Researcher: The target is an SH3 domain-containing protein from an unclassified Sarcina, possibly just one domain of it: MSEFENNENIINDEELDEVAGGRGSSHHWKTVTCHVQRGYLALRSAPAYKRENELDQIYNGHQFKIRPDKRSGAYVWSKYHGIEGWTNSNYSR

The starting nanobody, numbered sequentially along its chain, is: QVQLVESGGGLVQAEGSLRLSCLVSGDVSGINFIGWYRQAPGKQREFVARIFWNDRILYADSVRGRFTISKDNSKKTLYLQMGSLQPEDTAVYYCRLGSGGEYWGQGTQVTVSS

This is the structural model for those sequences.
């Protein structure tokens, strides 16, 4: 219960700065699955780890869409529930 | 522990209005946002409106100007005032609380007839 009050369950892992280079030049959405050990993967309005930029929360095993060709650091342009934003690509495949 | 119960759905004529309510019960801490989502037949669930922990509000483009989200903390109730309803707004509307856990209501049906 109390661990819901902070984002330590997942957000620290989202600060990884290493990103595989973008693949594909198409503007097509690719479906990926969220893989987190606990907590959630944040959909963010900017490609940075800040609570103020969290738009939505994606839970383990849930699917969402990414643009593999649109990246910033570890973050990839994503769409979940009809909202576009950034997710840390280390937590999806 | 946490329950979200939506109410206020129903059948309404195009250009009509409805107000949805979502009663939040149970012990919730660390709320990041609370909001409304909807799922039309044959479509994926999509975001409608959201209030963040710092009271910032976000709307989907398709509802901006027609829908108003609000909350009453003393009643632990989230509201969605829906105006200028159109047939494409027909969906099951879900209340969702983002607090690091997965909390959804059971949904309330809104049907807008042409």
């Amino acid at each position: 219960m109390s661990e819901f009050e902070n984002n330590e369950n997942i957000i620290n892992d989202e600060e990884l700065d290493e990103v595989a280079g973008g693949r594909g030049s198409s503007h097509h959405w690719k479906t990926v699955t969220c893989h987190v050990q606990r907590g959630y993967l944040a959909l963010r309005s900017a490609p940075a780890y800040k609570r103020e930029n969290e738009l939505d929360q994606i839970y383990n095993g849930h699917q969402f869409k990414i643009r593999p060709d649109k990246r910033s650091g570890a973050y990839v342009w994503s769409k979940y529930h009809g909202i576009e934003g950034w997710t840390n690509s280390n937590y999806s495949r | 522990q946490v329950q979200l119960v939506e109410s206020g759905g129903g059948l309404v004529q195009a250009e009509g209005s409805l107000r949805l309510s979502c009663l939040v019960s149970g012990d919730v801490s660390g709320i990041n946002f609370i909001g409304w989502y909807r799922q039309a037949p044959g479509k994926q669930r999509e975001f409608v409106a959201r209030i963040f922990w710092n009271d910032r509000i976000l709307y989907a483009d398709s509802v901006r100007g027609r829908f108003t989200i609000s909350k009453d903390n003393s009643k632990k109730t989230l509201y969605l005032q829906m105006g200028s309803l159109q047939p494409e707004d027909t969906a099951v509307y879900y209340c969702r609380l983002g607090s690091g856990g997965e909390y959804w209501g059971q949904g309330t049906q809104v049907t807008v007839s042409s």

Modeller: All structures and outcomes here come from computation, with no affinity measured.

Researcher: What do Arg96Pro and Gly98Ile do in the binder's CDR3?

Modeller: Arg96 forms a salt bridge with target Asp56 and hydrogen bonds to Tyr59 and the Gln57 backbone, which Gly98 only skirts. The pair gives a predicted loss against the starting design, which remains the reference. No reliable pose emerges. Proline cannot supply arginine's charge or hydrogen bonds, a plausible cause, though isoleucine may contribute.

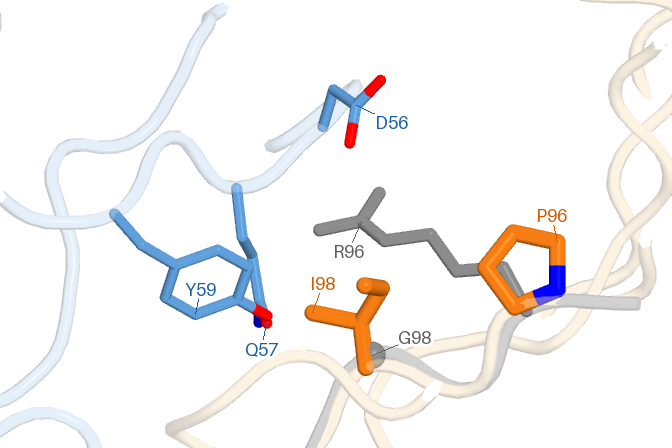
Arg96Pro and Gly98Ile overlaid on the earlier pose near target Asp56, Gln57 and Tyr59, with old side chains gray, new ones orange and target residues blue. Each close-up shows one of several predicted models, with close polar atoms joined by dashes; a bond that most other predictions lack is treated as absent in the text.

Researcher: What about Asp27Tyr in CDR1 with Phe52Leu in CDR2?

Modeller: Asp27 has no persistent target contact, while Phe52 rests against target Leu55. This variant comes out behind in the prediction, and its placement is uncertain. Leucine may cover Leu55 less well than a ring, but the replacements cannot be judged separately.

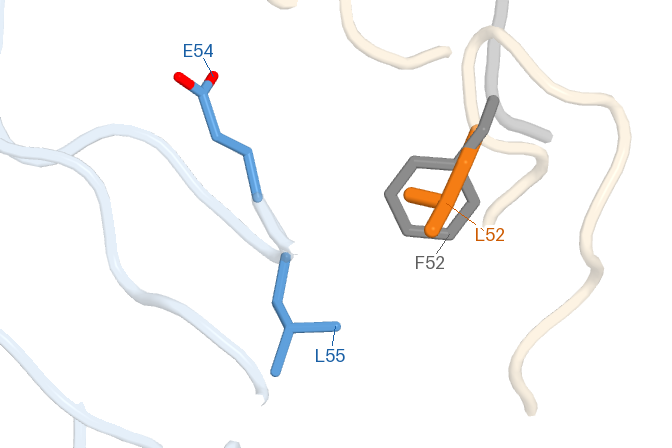
Phe52Leu beside target Glu54 and Leu55.

Researcher: And Phe33Asp in CDR1 with Trp53Glu in CDR2?

Modeller: Phe33 lies against target Asp56 and Gln57, and Trp53 against target Arg51 and Glu52. The combination is expected to reduce affinity, and yields no dependable pose. Both replacements put negative charge near an acidic target residue, so repulsion is a possible explanation.

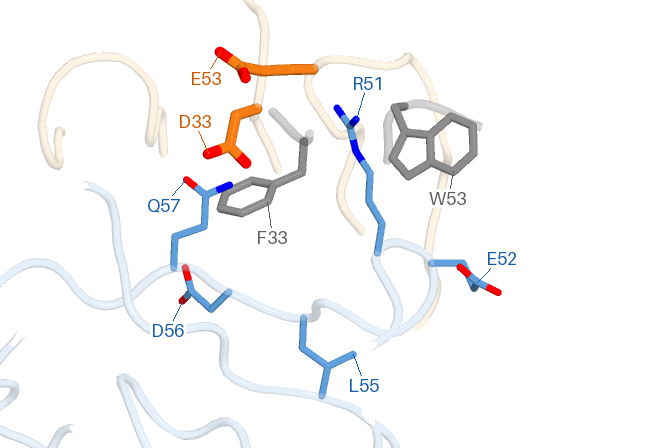
Phe33Asp and Trp53Glu near target Arg51, Glu52, Asp56 and Gln57.

Researcher: How does Gly100Glu fare in CDR3?

Modeller: Gly100 makes a backbone hydrogen bond to target Gln57. The replacement brings a predicted gain and becomes the reference. Glu100 only grazes target Gly39, Tyr40 and Tyr59, but the backbone of binder Ser99 now bonds to Tyr59. Binder Tyr37 also gains packing against target Asp56, while binder Arg50 loses it. Replacing a flexible glycine may help by settling the loop.

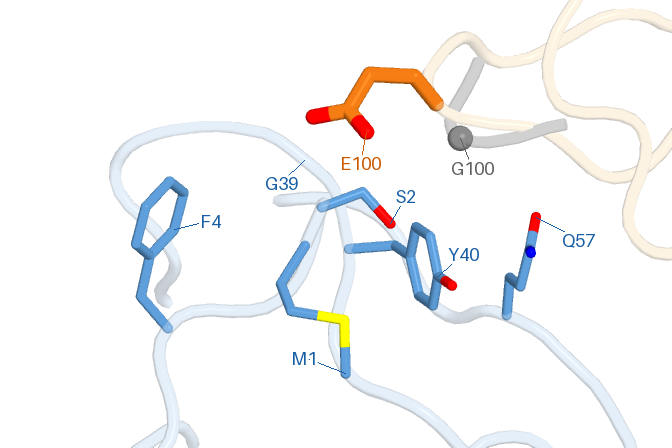
Gly100Glu with target Gly39, Tyr40 and Gln57 among the residues drawn.

Researcher: What happens with Gly98Ala and Gly101Ile in the same loop?

Modeller: Gly98 brushes target Gln57, and Gly101 forms a backbone hydrogen bond to target Tyr59. Together they are expected to enhance affinity, so both join the reference. Each new residue touches the target only lightly. Binder Asn32 gains packing on Gln57 and Arg50 regains it on target Asp56, while binder Tyr37 loses its packing there and binder residues 31, 99 and 101 give up backbone bonds. The contacts offer no clear explanation, although a stiffer loop might.

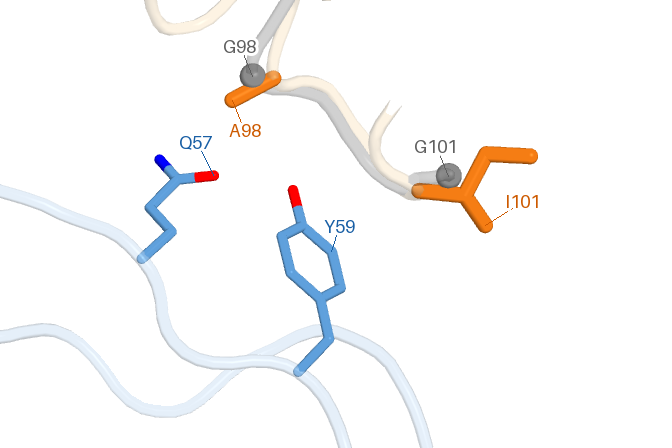
Gly98Ala and Gly101Ile near target Gln57 and Tyr59, with the old binder laid onto the new pose.

Researcher: Suppose the binder now takes Glu100Gly.

Modeller: Glu100 has just marginal contact with target Gly39 and Tyr59. The reversal produces a large predicted loss. Glycine sits loosely by target Gln57 and Tyr59, and binder Ser99 loses its backbone bond to Tyr59. That bond arrives and leaves with glutamate, suggesting that position 100 helps shape the loop.

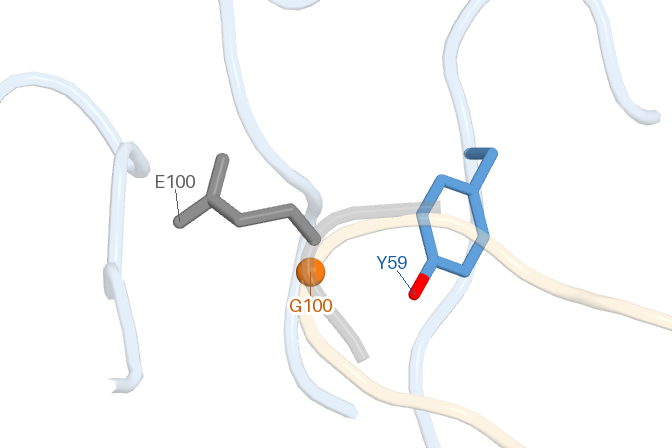
Glu100Gly near target Tyr59, with the old binder laid onto the new pose.

Researcher: What of Arg50Phe and Phe52Tyr in CDR2?

Modeller: Arg50 packs against target Asp56, forms a salt bridge with it and bonds to the backbone of target Leu55, the residue Phe52 leans on. The variant falls far behind in the prediction, without a trustworthy pose. A rigid nonpolar ring at 50 may fit poorly beside Asp56, but tyrosine could share the responsibility.

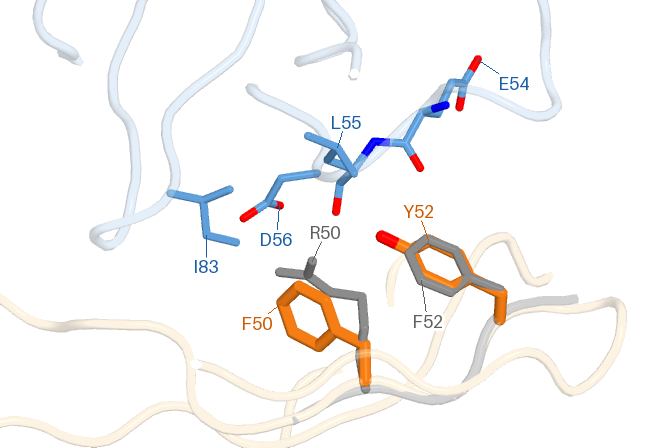
Arg50Phe and Phe52Tyr overlaid on the earlier pose near target Glu54, Leu55, Asp56 and Ile83.

Researcher: How about Asn32Ile in CDR1 together with Trp53Glu?

Modeller: Asn32 hydrogen bonds to target Arg51 and Gln57 and packs against the latter, while Trp53 lies along Arg51. These replacements are expected to reduce affinity sharply, and the binder's position is unresolved. Isoleucine has no side-chain hydrogen bonding, and glutamate lacks tryptophan's broad face. Either could matter.

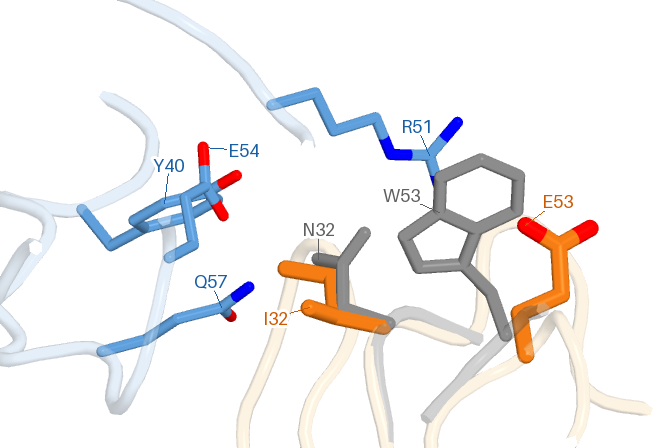
Asn32Ile and Trp53Glu overlaid on the earlier pose near target Tyr40, Arg51, Glu54 and Gln57.

Researcher: What does Phe33Gln do?

Modeller: The binder's Phe33 ring covers target Asp56 and Gln57. The prediction is essentially level, and the reference keeps phenylalanine. Gln33 hydrogen bonds to Asp56, and binder Asn32 gains packing against target Tyr40. These contacts apparently compensate for the ring, so position 33 need not be aromatic.

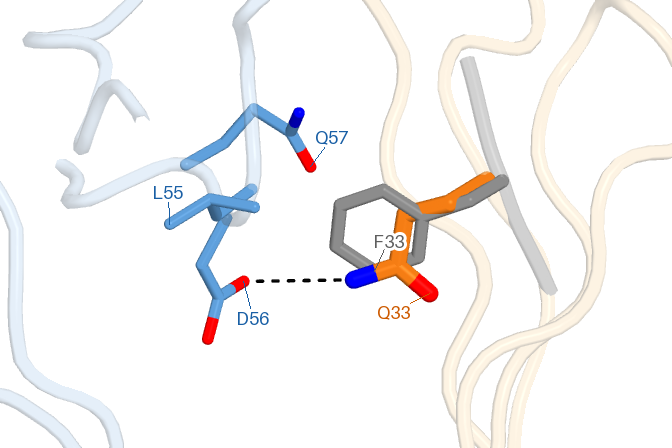
Phe33Gln beside target Leu55, Asp56 and Gln57.

Researcher: And Asn32Tyr with Leu58Ala in CDR2?

Modeller: Asn32 bonds to target Arg51 and Gln57, while binder Leu58 just reaches target Leu55. A large predicted loss follows, with no convincing pose. Tyrosine may be too bulky for asparagine's place, and alanine shortens a nonpolar side chain near Leu55. Their shares are unknown.

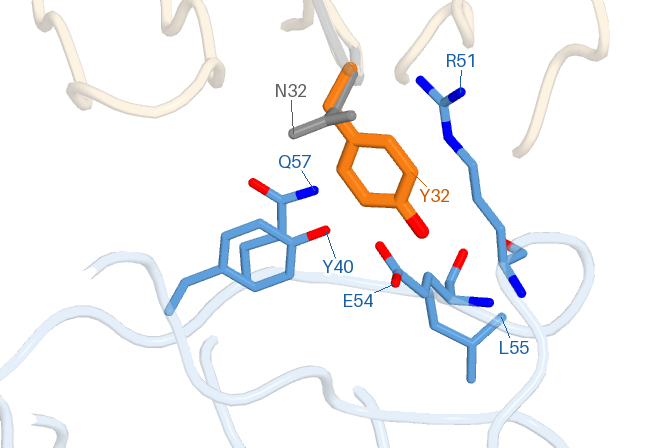
Asn32Tyr overlaid on the earlier pose near target Tyr40, Arg51 and Gln57.

Researcher: What about Phe52Tyr alone?

Modeller: Binder Phe52 packs against target Leu55. Adding the hydroxyl puts the variant behind in the prediction. Tyr52 keeps the packing and bonds to the Leu55 backbone, and binder Ser99 regains a backbone bond to target Gln57. However, binder Glu102 loses its hydrogen bond to target His62. The hydroxyl may shift the binder, so that a local bond comes at a cost elsewhere.

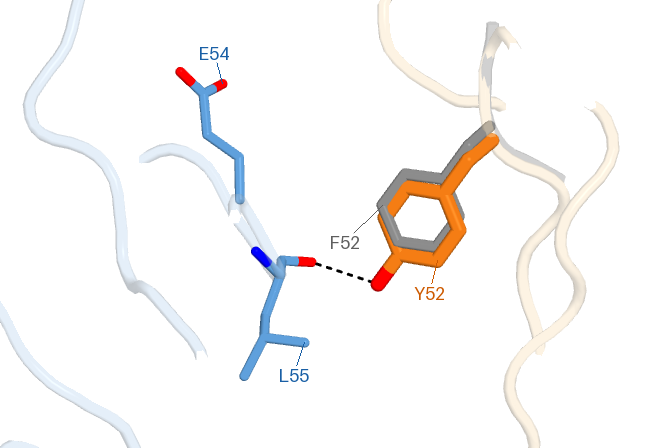
Phe52Tyr beside target Glu54 and Leu55.

Researcher: How does Phe33Gln combine with Arg50Gly?

Modeller: Phe33 contacts target Asp56 and Gln57, while Arg50 has its salt bridge to Asp56 and its bond to the target's Leu55 backbone. The pair comes out far ahead in the prediction and becomes the reference. Gln33 bonds to Gln57, and Gly50 makes no lasting contact. Binder Asn32 trades packing on Gln57 for target Tyr40, binder Phe52 adds packing on target Glu54, and binder Arg56 bonds to the Glu54 backbone.

Since Phe33Gln alone makes little difference, Arg50Gly appears decisive, at least alongside glutamine. Removing the long side chain may let CDR2 settle closer, outweighing the salt bridge. That would also fit the predicted loss with bulky Phe50.

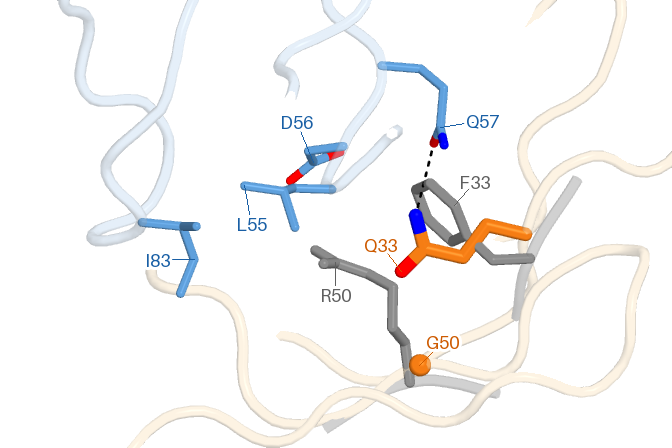
Phe33Gln and Arg50Gly near target Leu55, Asp56, Gln57 and Ile83.

Researcher: From there, what do Gln33Arg and Trp53Tyr do?

Modeller: Gln33 hydrogen bonds to target Gln57, and Trp53 spans target Arg51 and Glu52. The result is a large predicted loss, with no well-defined pose. Arginine could crowd the interface despite the nearby negative charge of target Asp56, and tyrosine offers less surface than tryptophan. Neither explanation is isolated.

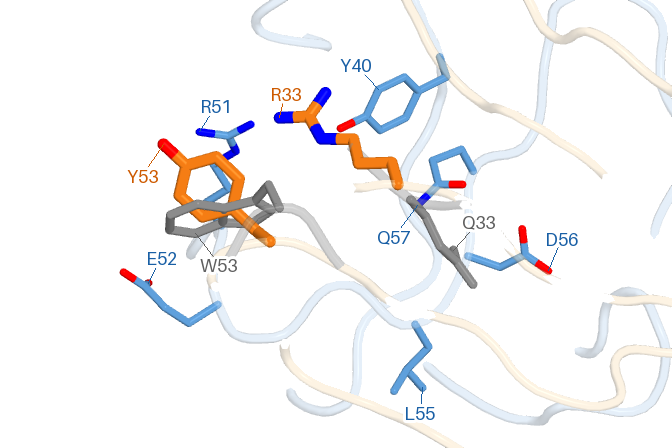
Gln33Arg and Trp53Tyr overlaid on the earlier pose near target Arg51, Glu52, Asp56 and Gln57.

Researcher: What about Phe52Leu with Glu100Trp?

Modeller: In the reference, Phe52 packs against target Glu54 and Leu55, and Glu100 bonds to the backbone of target Gly39. The variant is expected to reduce affinity substantially. Leu52 scarcely reaches its neighbours, and Trp100 only skims Gly39 and target Tyr59. Binder Arg56 loses its bond to Glu54, although binder Asn32 gains packing on target Gln57 and binder Gln33 bonds to the Leu55 backbone. Weaker contact at both replaced positions probably outweighs those additions.

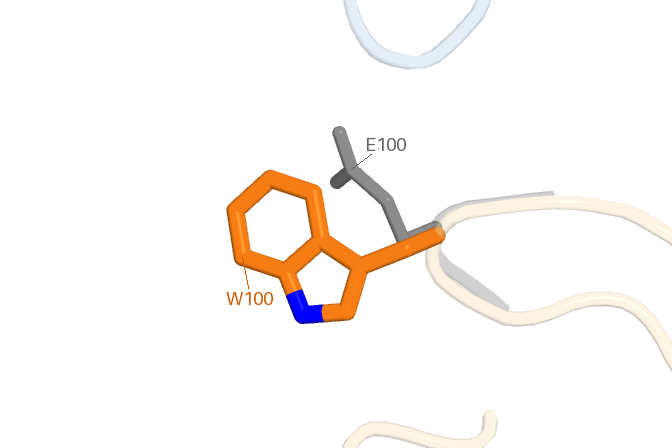
Glu100Trp, with the old binder laid onto the new pose and no target residue close enough to draw.

Researcher: And Phe52Asp with Leu58Thr?

Modeller: Both original binder residues pack against target Leu55, and Phe52 also against target Glu54. This variant lands far behind in the prediction and cannot be placed reliably. The likely problem is smaller, polar side chains around a leucine, with aspartate also bringing like charge toward Glu54.

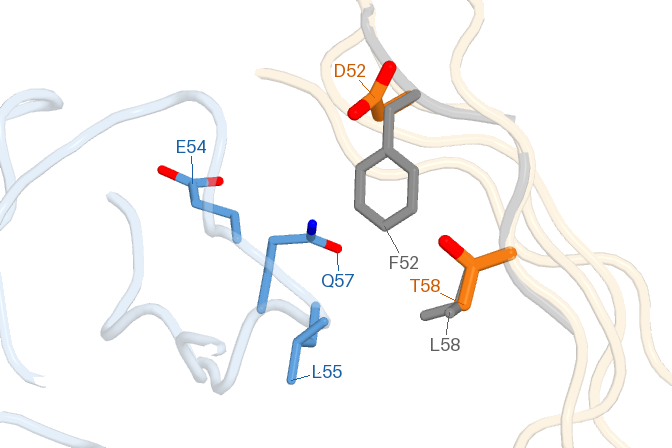
Phe52Asp and Leu58Thr overlaid on the earlier pose near target Glu54, Leu55 and Gln57.

Researcher: What does Ile31Leu do in CDR1?

Modeller: Ile31 has only glancing contact with target Arg51. The replacement gives a large predicted loss, and no credible pose. So light a contact does not explain this. Isoleucine's branching close to the backbone may help hold CDR1 in shape, but that is conjecture.

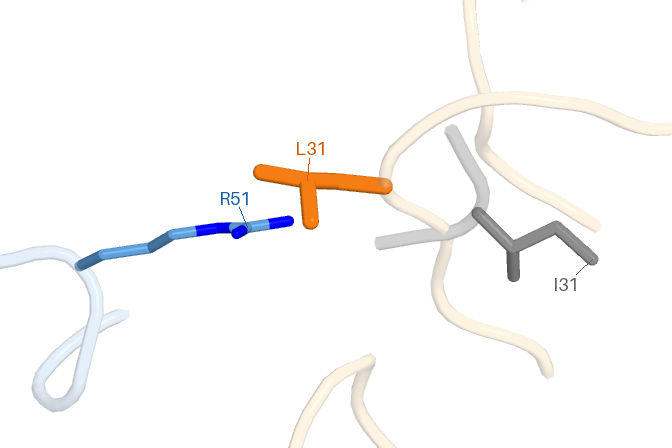
Ile31Leu overlaid on the earlier pose near target Arg51.

Researcher: Which design is best overall?

Modeller: The reference carrying Phe33Gln, Arg50Gly, Gly98Ala, Gly100Glu and Gly101Ile. It comes out far ahead of the start in the prediction, with a confidently modelled interface. Its sequence is: QVQLVESGGGLVQAEGSLRLSCLVSGDVSGINQIGWYRQAPGKQREFVAGIFWNDRILYADSVRGRFTISKDNSKKTLYLQMGSLQPEDTAVYYCRLASEIEYWGQGTQVTVSS

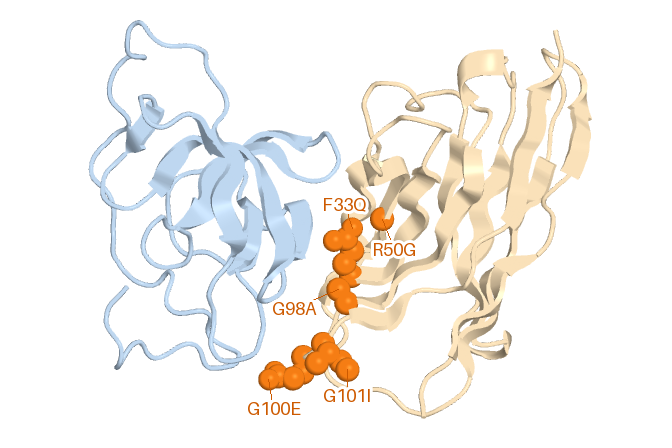
The final complex, with the target pale blue, the binder pale orange and side chains that differ from the start as orange spheres.

Researcher: What does this target want from a binder?

Modeller: The predictions favor nonpolar cover for target Leu55 from binder Phe52 and Leu58, and the broad Trp53 ring against target Arg51 and Glu52. Polar partners surround this patch. Binder Arg96 and Tyr37 engage target Asp56, Gln33 bonds to target Gln57, Asn32 bonds to target Tyr40 and Arg51, and binder Arg56 reaches the target's Glu54 backbone.

In CDR3, they favor Glu100 near target Gly39, and Ala98 and Ile101 as a pair, with Ser99 and Glu102 engaging target Tyr59 and Glu102 also His62. Framework Tyr37, Phe47 and Trp104 meet target His81, and Phe47 also Ile83, though these positions are never varied.

The predictions favor leaving room at binder position 50 alongside Gln33, even at the cost of a salt bridge. They argue against glycine at 100, tyrosine at 52 and leucine at 31. With less certainty, because the replacements come in pairs, they also disfavor replacing Asn32, Trp53 or Arg96, shrinking Phe52 or Leu58, and placing acidic side chains at 33, 52 or 53, beside the target's own acidic residues.